A binder for this site on the TIGR03668 family PPOX class F420-dependent oxidoreductase from Streptosporangium has to deal with three kinds of chemistry at once. The surface offers an acidic loop, a cluster of arginines, and a patch of leucines, valines and alanines on and around a helix. Covering the nonpolar patch means coming close to charges that are costly to strip of water unless they find a partner.

The target sequence is MVEGVRLDLVEARSRFEAARVARLATVSEDNCPHLVPVTFAVVDEMIAIAIDHKPKSTVRLRRLANIAVNPQVSLLVDEYDDDWDRLWWVRADGHAQVREDGPERTRALEQLIARYGQYQEVPPTGPVILVHVTGWTGWSFR

The starting antibody Fv is VH: EVQLVESGGGVVQPGRSLRLSCAASGFTISSYSQHWVRQAPGRGLEWVAVIFASGGKTHYVDSVKGRFTISRDNSKNTLYLQMNSLRAEDTAVYFCASIKITDDSLESYWGQGTLVTVSS VL: DIQMTQSPSSLSASVGDRVTITCRASQSVILFANWYQQKPGKAPNLLIFAADNLQSGVPSRFSGSGSGTEFTLTISSLQPEDFAAYYCLQGLSPPYTFGQGTRLEIK

A model of the two together, with the target as the first chain:
């Protein structure tokens, strides 16, 4: 077991916001875990995730189906380095809602588009997942 | 070749029981959600029950709760519907269906149905 | 429970016509509406899943659209084999629910 320290809220949030990809965990009605990489933006007390307008990927549809039956989600950001003094991770736990339209979706998309050049070229047209964060947990080796 | 074959239908009096079977071949049911769907003569489709692949969690349409039980035997690759306290309104063709989301599409297999007639 | 209301309940059309069938959900089902075709004495056949995803092997004259509470199945140019019953289904959460169906008949 490697020793480490718990990150305070400000540091945990700062590292999460700086990351470019998170891992989104959702759970099906049949209690099956699902884990996928996502692009995201932190907006106020929420994390916003866009859905590609081409919903032919069952991975994207599975996360929406999971959230509909169980809104409890987690997102993880980490960095691995062979110098273990540099190891850290941050997890955001919260409740997800899906927004198909409205001002919350509009604000979330503006932040996602500002953050990712690919969204500037091909703006997302699908729903947005909004995660209301109820807890930040961070750890670092040192 | 993928195949689902229902059996166990027939004519019964109200209040009696039947057990439907759905034998699968060409695929393994344990990785699919399993459904029963029924269709009364001249009527539309009505979803009846599901048993999910992983945890085996079940759900039922309200009109059959407490009377019908969906189950499966993975070693026999077979889905079941135990129908107790049958009523005239349960008269229908009963289809089994197996459903799984894949990388590119939704896999959807259906049997051809078995007729259940509940009459005096 | 989520109700799916399908219209029209029946429709007469000619080969080559464009037809549209609509399904409305009593509450949002996001993208989780499927469309099925059923011919007499046969099992339903999946055409469209998750609002607008064409199932493998289904002709491209079939298309789906919609999100939230309103969904549409379109057949761009009817063929003789398309005269059948059509059903929408909400697949978001159990109990899953079908629309009442649309009979598509040759004029």
């Amino acid at each position: 077991m490697v020793e480490g320290v718990r990150l305070d809220l400000v540091e945990a949030r700062s590292r999460f916001e700086a990351a470019r990809v998170a891992r989104l965990a959702t759970v099906s009605e049949d209690n099956c875990p699902h884990l996928v990489p996502v692009t995201f933006a932190v907006v106020d007390e929420m994390i916003a995730i866009a859905i590609d307008h081409k919903p032919k990927s069952t991975v994207r549809l599975r996360r929406l189906a999971n959230i509909a039956v169980n809104p409890q989600v987690s997102l993880l950001v980490d960095e691995y380095d062979d110098d273990w003094d540099r190891l850290w991770w941050v997890r955001a736990d919260g409740h997800a809602q899906v927004r198909e339209d409205g001002p919350e979706r509009t604000r979330a998309l503006e932040q996602l588009i500002a953050r990712y050049g690919q969204y500037q070229e091909v703006p997302p047209t699908g729903p947005v997942i909004l995660v209301h964060v109820t807890g930040w947990t961070g750890w670092s080796f040192r | 070749e993928v195949q689902l074959v229902e059996s166990g239908g027939g004519v019964v009096q109200p209040g009696r029981s039947l057990r439907l079977s759905c034998a699968a071949s060409g695929f393994t049911i344990s990785s699919y959600s399993q459904h029963w769907v029924r269709q009364a003569p001249g009527r539309g489709l009505e979803w009846v029950a599901v048993i999910f692949a992983s945890g085996g969690k079940t759900h039922y349409v309200d009109s059959v709760k407490g009377r019908f039980t969906i189950s499966r035997d993975n070693s026999k690759n077979t889905l079941y519907l135990q129908m107790n306290s049958l009523r005239a309104e349960d008269t229908a063709v009963y289809f089994c269906a197996s459903i799984k989301i894949t990388d590119d599409s939704l896999e959807s297999y259906w049997g051809q149905g078995t007729l259940v007639t509940v009459s005096s | 429970d989520i109700q799916m209301t399908q219209s029209p309940s029946s429709l007469s059309a000619s080969v080559g016509d464009r037809v549209t069938i609509t399904c409305r959900a009593s509450q949002s089902v996001i993208l989780f509406a499927n469309w099925y075709q059923q011919k007499p004495g046969k099992a339903p056949n999946l055409l469209i899943f998750a609002a607008d995803n064409l199932q493998s092997g289904v002709p491209s004259r079939f298309s789906g659209s919609g999100s939230g509470t309103e969904f549409t199945l379109t057949i761009s140019s009817l063929q003789p084999e398309d005269f059948a019953a059509y059903y929408c289904l909400q697949g978001l959460s159990p109990p899953y629910t079908f629309g009442q169906g649309t009979r598509l008949e040759i004029k």

Residues are numbered sequentially along each chain, not by an antibody convention. Every structure here, and every verdict on whether a substitution helps binding, is computed rather than measured.

In the starting model, CDR-H2 meets the acidic loop. Heavy-chain F52 lies against target E29 and D30, and the backbone of heavy-chain A53 through K57 hydrogen-bonds to D30. On the nonpolar patch, light-chain F32 covers target L61, L64 and A65, light-chain F49 and A50 also touch L61, and light-chain L92 rests on target A68. Light-chain I30 and S28 reach target V98 and E100, respectively.

The first step makes heavy-chain F52Y and L106Y. F52 is the ring on target E29 and D30, while L106, in CDR-H3, has no consistent contact. The pair appears beneficial to predicted binding, and the design becomes the current lead. Y52 keeps the same neighbours, and Y106 just grazes target L61. A hydroxyl may suit the polar loop, and the larger residue at 106 may help cover the leucine, but the two effects cannot be separated.

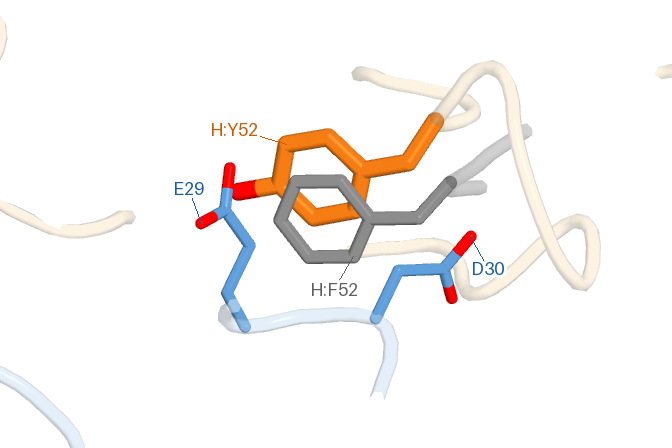
Heavy-chain F52Y beside target E29 and D30, with the old side chain in gray, the new one in orange and the target residues in blue. Only one of the repeated predictions is pictured each time, with dashes for its possible hydrogen bonds; a bond that most other predictions lack is treated as absent in the text.

Next come light-chain I30V and L92Y. I30, in CDR-L1, lies on target V98 and makes a backbone hydrogen bond to E100, and L92, in CDR-L3, touches target A68. When these substitutions are modeled, the complex is essentially unaffected, so the current lead stays. V30 contacts V98 and E100, and Y92 still sits on A68. Both positions seem to allow some variation in size when nonpolar surface is preserved.

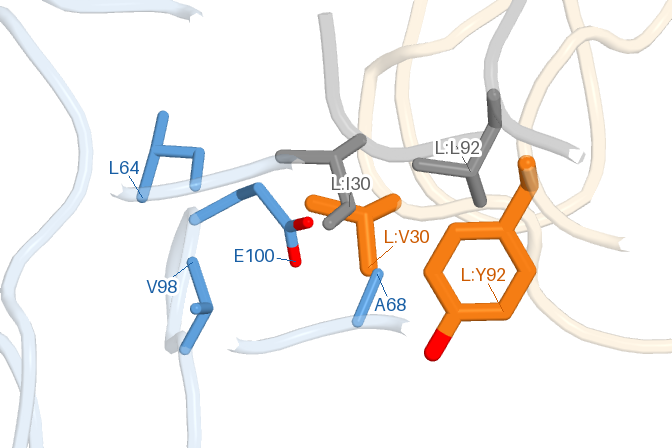
Light-chain I30V and L92Y with target L64, A68, V98 and E100.

The third step combines heavy-chain I101M with light-chain I30L and P94V. I101, in CDR-H3, touches target L61, I30 sits by target V98 and E100, and P94, in CDR-L3, has no stable partner. Edited this way, the binder is predicted to bind more strongly, and all three substitutions are carried forward. M101 stays on L61, L30 lies against V98 and E100, and V94 remains out of contact. Replacing β-branched isoleucines with more flexible chains may improve the fit to the same partners, though an indirect effect of removing the proline is also possible.

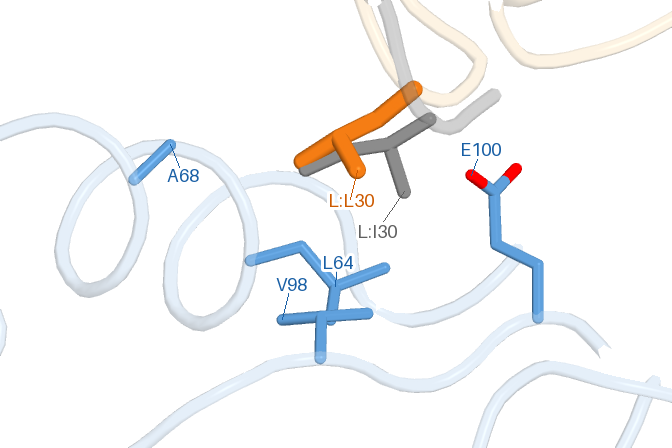
Light-chain I30L with target L64, A68, V98 and E100.

The fourth step makes light-chain F49N and A50F. In the current lead, the framework residue F49 touches target T58 and L61, and A50, in CDR-L2, also meets L61. With this pair, the binder is predicted to grip the target far worse, and neither is kept. F50 reaches L61, but N49 loses its hold, and heavy-chain D103 no longer lies against target R63. A ring at 50 apparently cannot stand in for one at 49, and it may crowd a spot that alanine fits.

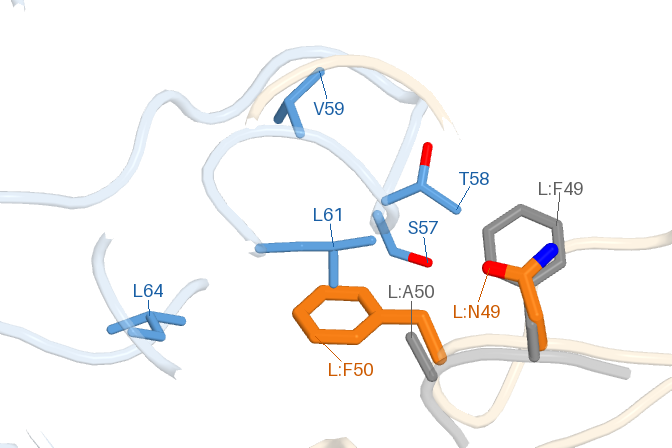
Light-chain F49N and A50F with target S57, T58, V59, L61 and L64.

Heavy-chain M101W and light-chain F32Y follow. M101 touches target L61, and F32, in CDR-L1, spans target L61, L64 and A65. If tested, this design should come out far behind the current lead, and it is dropped. The model cannot place it reliably, so there are no new contacts to read. The indole may be too bulky beside L61, or the tyrosine hydroxyl may be buried without a partner.

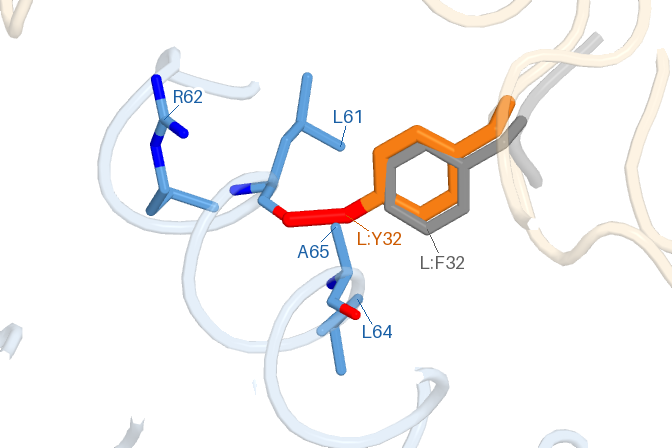
Light-chain F32Y with target L61, R62, L64 and A65.

The sixth step makes heavy-chain Y52R, M101Q and Y106S. Y52 lies on target E29 and D30, while M101 and Y106 both now rest on target L61. The calculation places this design far below the current lead, which stands. No dependable binding geometry emerges. Arginine looks like a natural match for an acidic loop, but any attraction is probably outweighed by the loss of two rings and of nonpolar cover for L61.

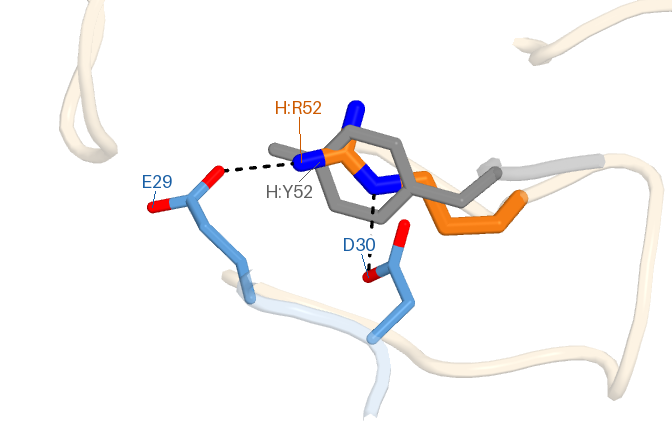
Heavy-chain Y52R with target E29 and D30.

The seventh step pairs heavy-chain G55S, in CDR-H2, with light-chain Q55E, in CDR-L2. Neither old residue makes a persistent contact in the current lead. The substitutions appear to benefit binding in the model, and both join the current lead. Heavy-chain S55 sits against target D30 and hydrogen-bonds to it through backbone and side chain. The backbone of heavy-chain A53 regains its bond to D30, and heavy-chain M101 now also touches target R62. Because light-chain E55 stays out of contact, the serine is the likelier contributor, its small hydroxyl being well suited to a carboxylate.

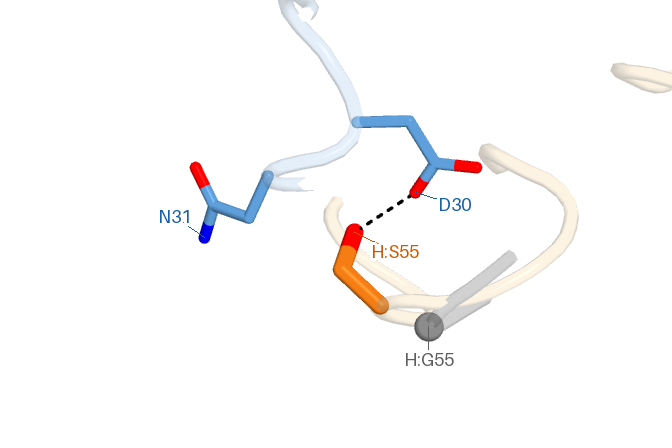
Heavy-chain G55S with target D30 and N31.

Then come heavy-chain S105D and light-chain L31I. S105, in CDR-H3, only brushes target L61, and L31, in CDR-L1, lies on target V59. When the pair is modeled, the complex is about as stable as before, and the current lead is unchanged. D105 remains marginal and I31 keeps V59, although light-chain A50 slips off L61. Exchanging one aliphatic isomer for another probably preserves what V59 needs.

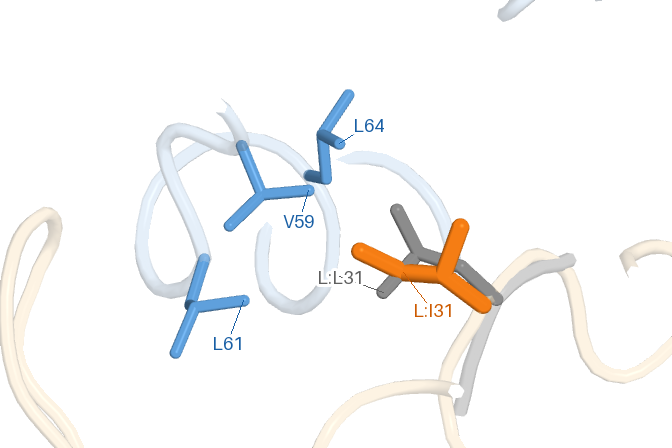
Light-chain L31I with target V59, L61 and L64.

The ninth step makes light-chain A50F and L92W, at positions that touch target L61 and A68, respectively. So edited, the binder is expected to bind much less strongly, and the pair is discarded. Its position on the target is too uncertain to give contacts. A50F has now appeared in two large setbacks, which suggests limited room at 50, although tryptophan may also exceed what 92 can hold.

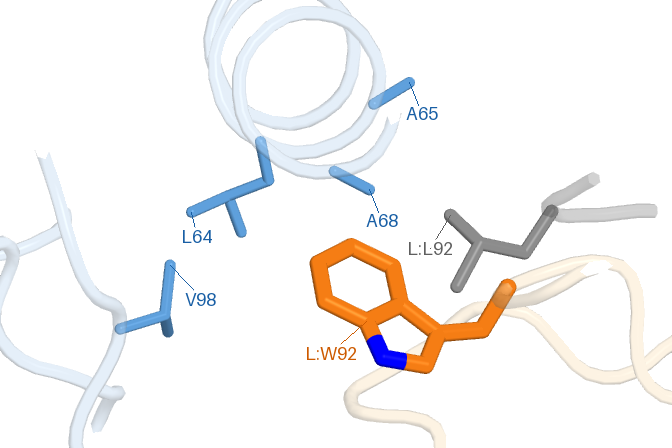
Light-chain L92W with target L64, A65, A68 and V98.

The tenth step makes heavy-chain D103S and light-chain L30E. D103, in CDR-H3, lies against target H34, R60 and R63 and forms a salt bridge with R63. It also hydrogen-bonds to the backbone of target R62 and R63, while its own backbone pairs with that of L61. L30 rests on target V98 and E100. With these substitutions, the modeled grip is far worse, and neither is retained.

S103 is left with a backbone hydrogen bond to target T58, which heavy-chain M101 and T102 now also contact. Heavy-chain D104 loses its salt bridge to target R60, light-chain L31 leaves target V59, and E30 only skims its neighbours. The likely reading is that CDR-H3 slips without its aspartate anchor, though placing a glutamate near target E100 may add repulsion.

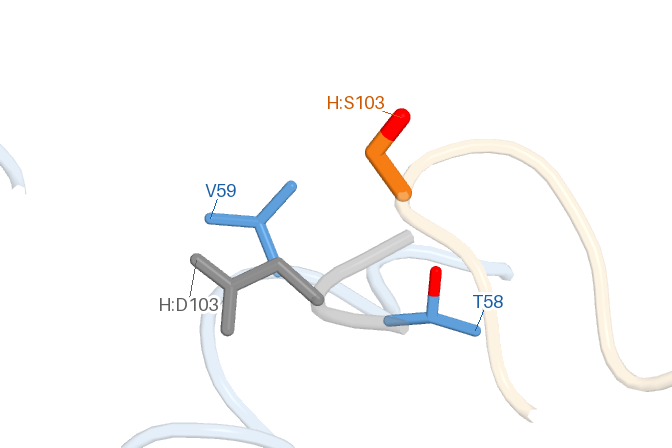
Heavy-chain D103S with target T58 and V59, the earlier binder superposed on the new pose.

Next are heavy-chain I29L and light-chain L31I and D52S. L31 touches target V59, whereas I29, in CDR-H1, and D52, in CDR-L2, have no regular contact. In a test, this design should come out level with the current lead, so it is not adopted. I31 again holds V59, and the other two stay clear of the target, consistent with an interface that has hardly changed.

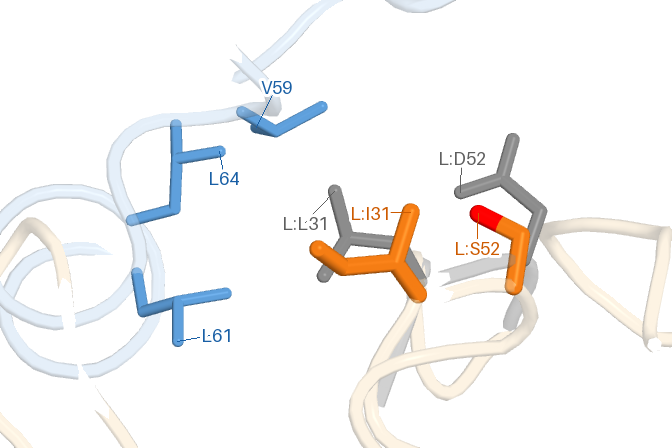
Light-chain L31I and D52S with target V59, L61 and L64.

The twelfth step makes heavy-chain S55R and K57L with light-chain L92N. S55 hydrogen-bonds to target D30, K57 bonds to the backbone of target E29, and L92 covers target A68. The prediction puts this design below the current lead, and it is set aside. R55 spreads over target D30, N31 and C32, and L57 lies on D30. Both bond to D30 through their backbones, but the serine and lysine side-chain bonds are gone, as is the bond from heavy-chain A53. N92 only grazes target A68 and V69. Broader contact on the loop seems not to repay the loss of specific hydrogen bonds and nonpolar packing.

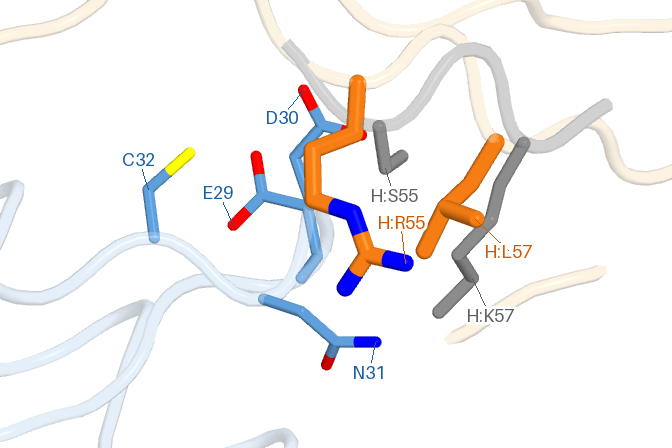
Heavy-chain S55R and K57L with target E29, D30, N31 and C32.

Heavy-chain Y52V, S54T and S105R come next. Y52 covers target E29 and D30, the S54 backbone bonds to D30, and S105 lightly touches target L61. Together they appear highly detrimental to predicted binding and are not kept. V52 reaches only D30, T54 keeps its bond and adds contact with target D30 and C32, and R105 brushes target T58. Heavy-chain H59 gains a hydrogen bond to E29, but heavy-chain A53 and D103 lose their backbone bonds to D30 and L61. Valine is probably too short to replace the ring, and arginine may unsettle CDR-H3 beside a positively charged surface.

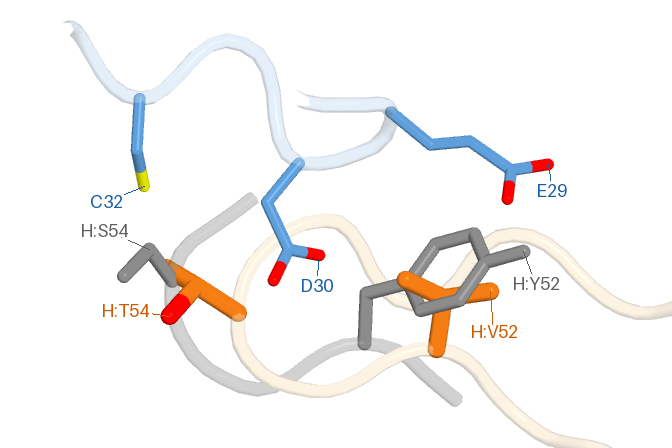
Heavy-chain Y52V and S54T with target E29, D30 and C32.

The fourteenth step makes light-chain L31D and A50L, replacing the residues on target V59 and L61, respectively. When they are modeled, the complex is destabilized, and the current lead stays. Both new side chains touch L61, and the binder shifts. Heavy-chain M101 trades target L61 for T58, and heavy-chain D103 trades target R60 for V59. Either a charge on the nonpolar patch or extra bulk at 50 could be pushing CDR-H3 out of register.

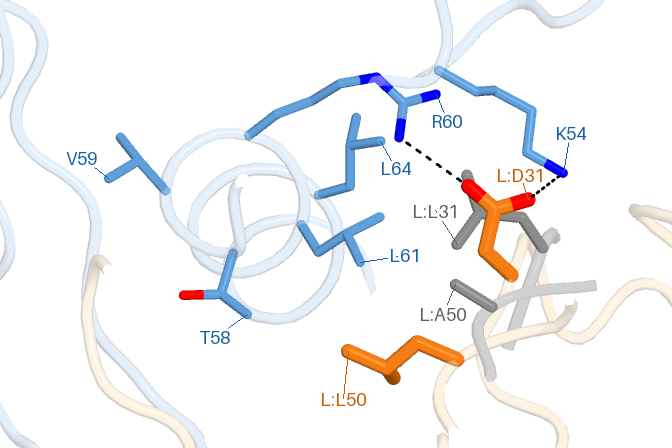
Light-chain L31D and A50L with target T58, V59, R60, L61 and L64.

The fifteenth step pairs heavy-chain D104N with light-chain F32L. D104 forms the salt bridge to target R60, and F32 covers target L61, L64 and A65. With this pair, the binder is expected to hold the target far less well, and both are dropped. N104 hydrogen-bonds to R60 and, through its backbone, to target T58, but the charge pairing is gone. L32 no longer reaches L64, which light-chain L30 picks up. Each substitution looks conservative, yet either the lost charge or the lost ring could explain the result.

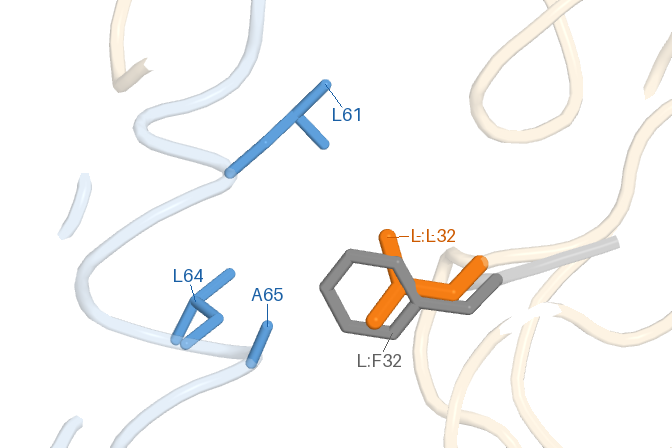
Light-chain F32L with target L61, L64 and A65.

The sixteenth step makes heavy-chain Y52F and S105G with light-chain F32I. Y52 lies on target E29 and D30, S105 grazes target L61, and F32 bridges L61, L64 and A65. The computed result falls far below the current lead, and none is adopted. F52 keeps its contacts and G105 brushes target T58, while I32, like leucine before it, cedes L64 to light-chain L30. Heavy-chain M101 and T102 meet T58, and heavy-chain D103 loses its packing with target R60 and its bonds to the L61 and R62 backbone. The missing ring at 32 is the recurring suspect, though glycine may also loosen CDR-H3.

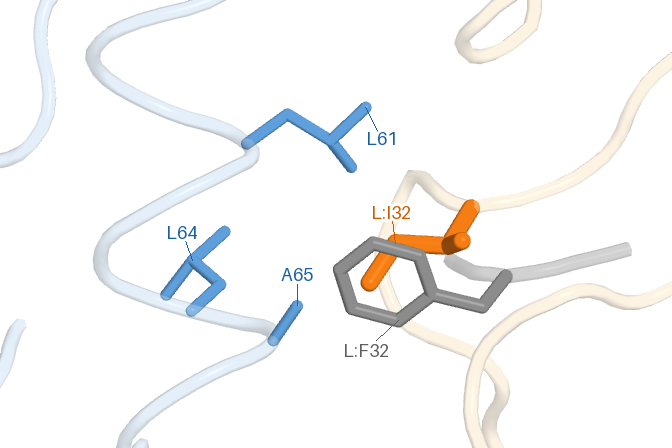
Light-chain F32I with target L61, L64 and A65.

The best design overall is the one from the seventh step, carrying heavy-chain F52Y, G55S, I101M and L106Y and light-chain I30L, Q55E and P94V. It is predicted to bind far better than the start, with moderate confidence in the modeled interface.

Its sequence is VH: EVQLVESGGGVVQPGRSLRLSCAASGFTISSYSQHWVRQAPGRGLEWVAVIYASSGKTHYVDSVKGRFTISRDNSKNTLYLQMNSLRAEDTAVYFCASIKMTDDSYESYWGQGTLVTVSS VL: DIQMTQSPSSLSASVGDRVTITCRASQSVLLFANWYQQKPGKAPNLLIFAADNLESGVPSRFSGSGSGTEFTLTISSLQPEDFAAYYCLQGLSVPYTFGQGTRLEIK

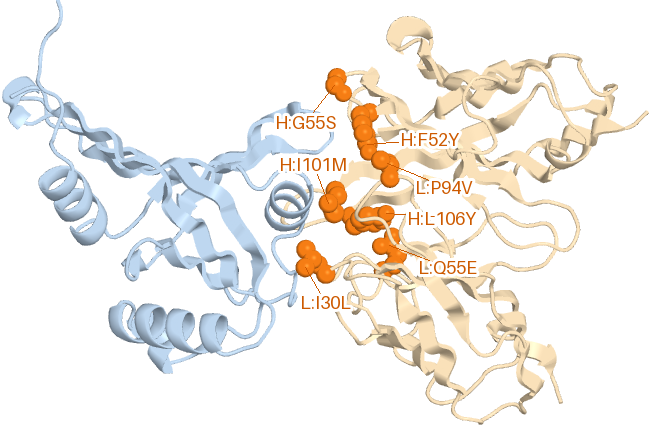
The whole final complex, with the target in pale blue, the binder in pale orange and the side chains that differ from the start as orange spheres.

Since every step changes several residues, the preference at any one position is an inference. Around target L61, the predictions favor a closely fitted nonpolar surface, with phenylalanines at light-chain 32 and 49, a small residue at light-chain 50 and methionine at heavy-chain 101. The edge of the patch is more tolerant, accepting aliphatic residues at light-chain 30 and 31 and leucine or tyrosine at light-chain 92. Against target R63 and R60, the predictions favor aspartates at heavy-chain 103 and 104. At target E29 and D30, they favor a ring at heavy-chain 52, serine at 55 and lysine at 57, with the CDR-H2 backbone bonded to D30. They disfavor designs that enlarge light-chain 50, replace light-chain F32, put polar or charged groups on the nonpolar patch, or neutralize either of those CDR-H3 aspartates.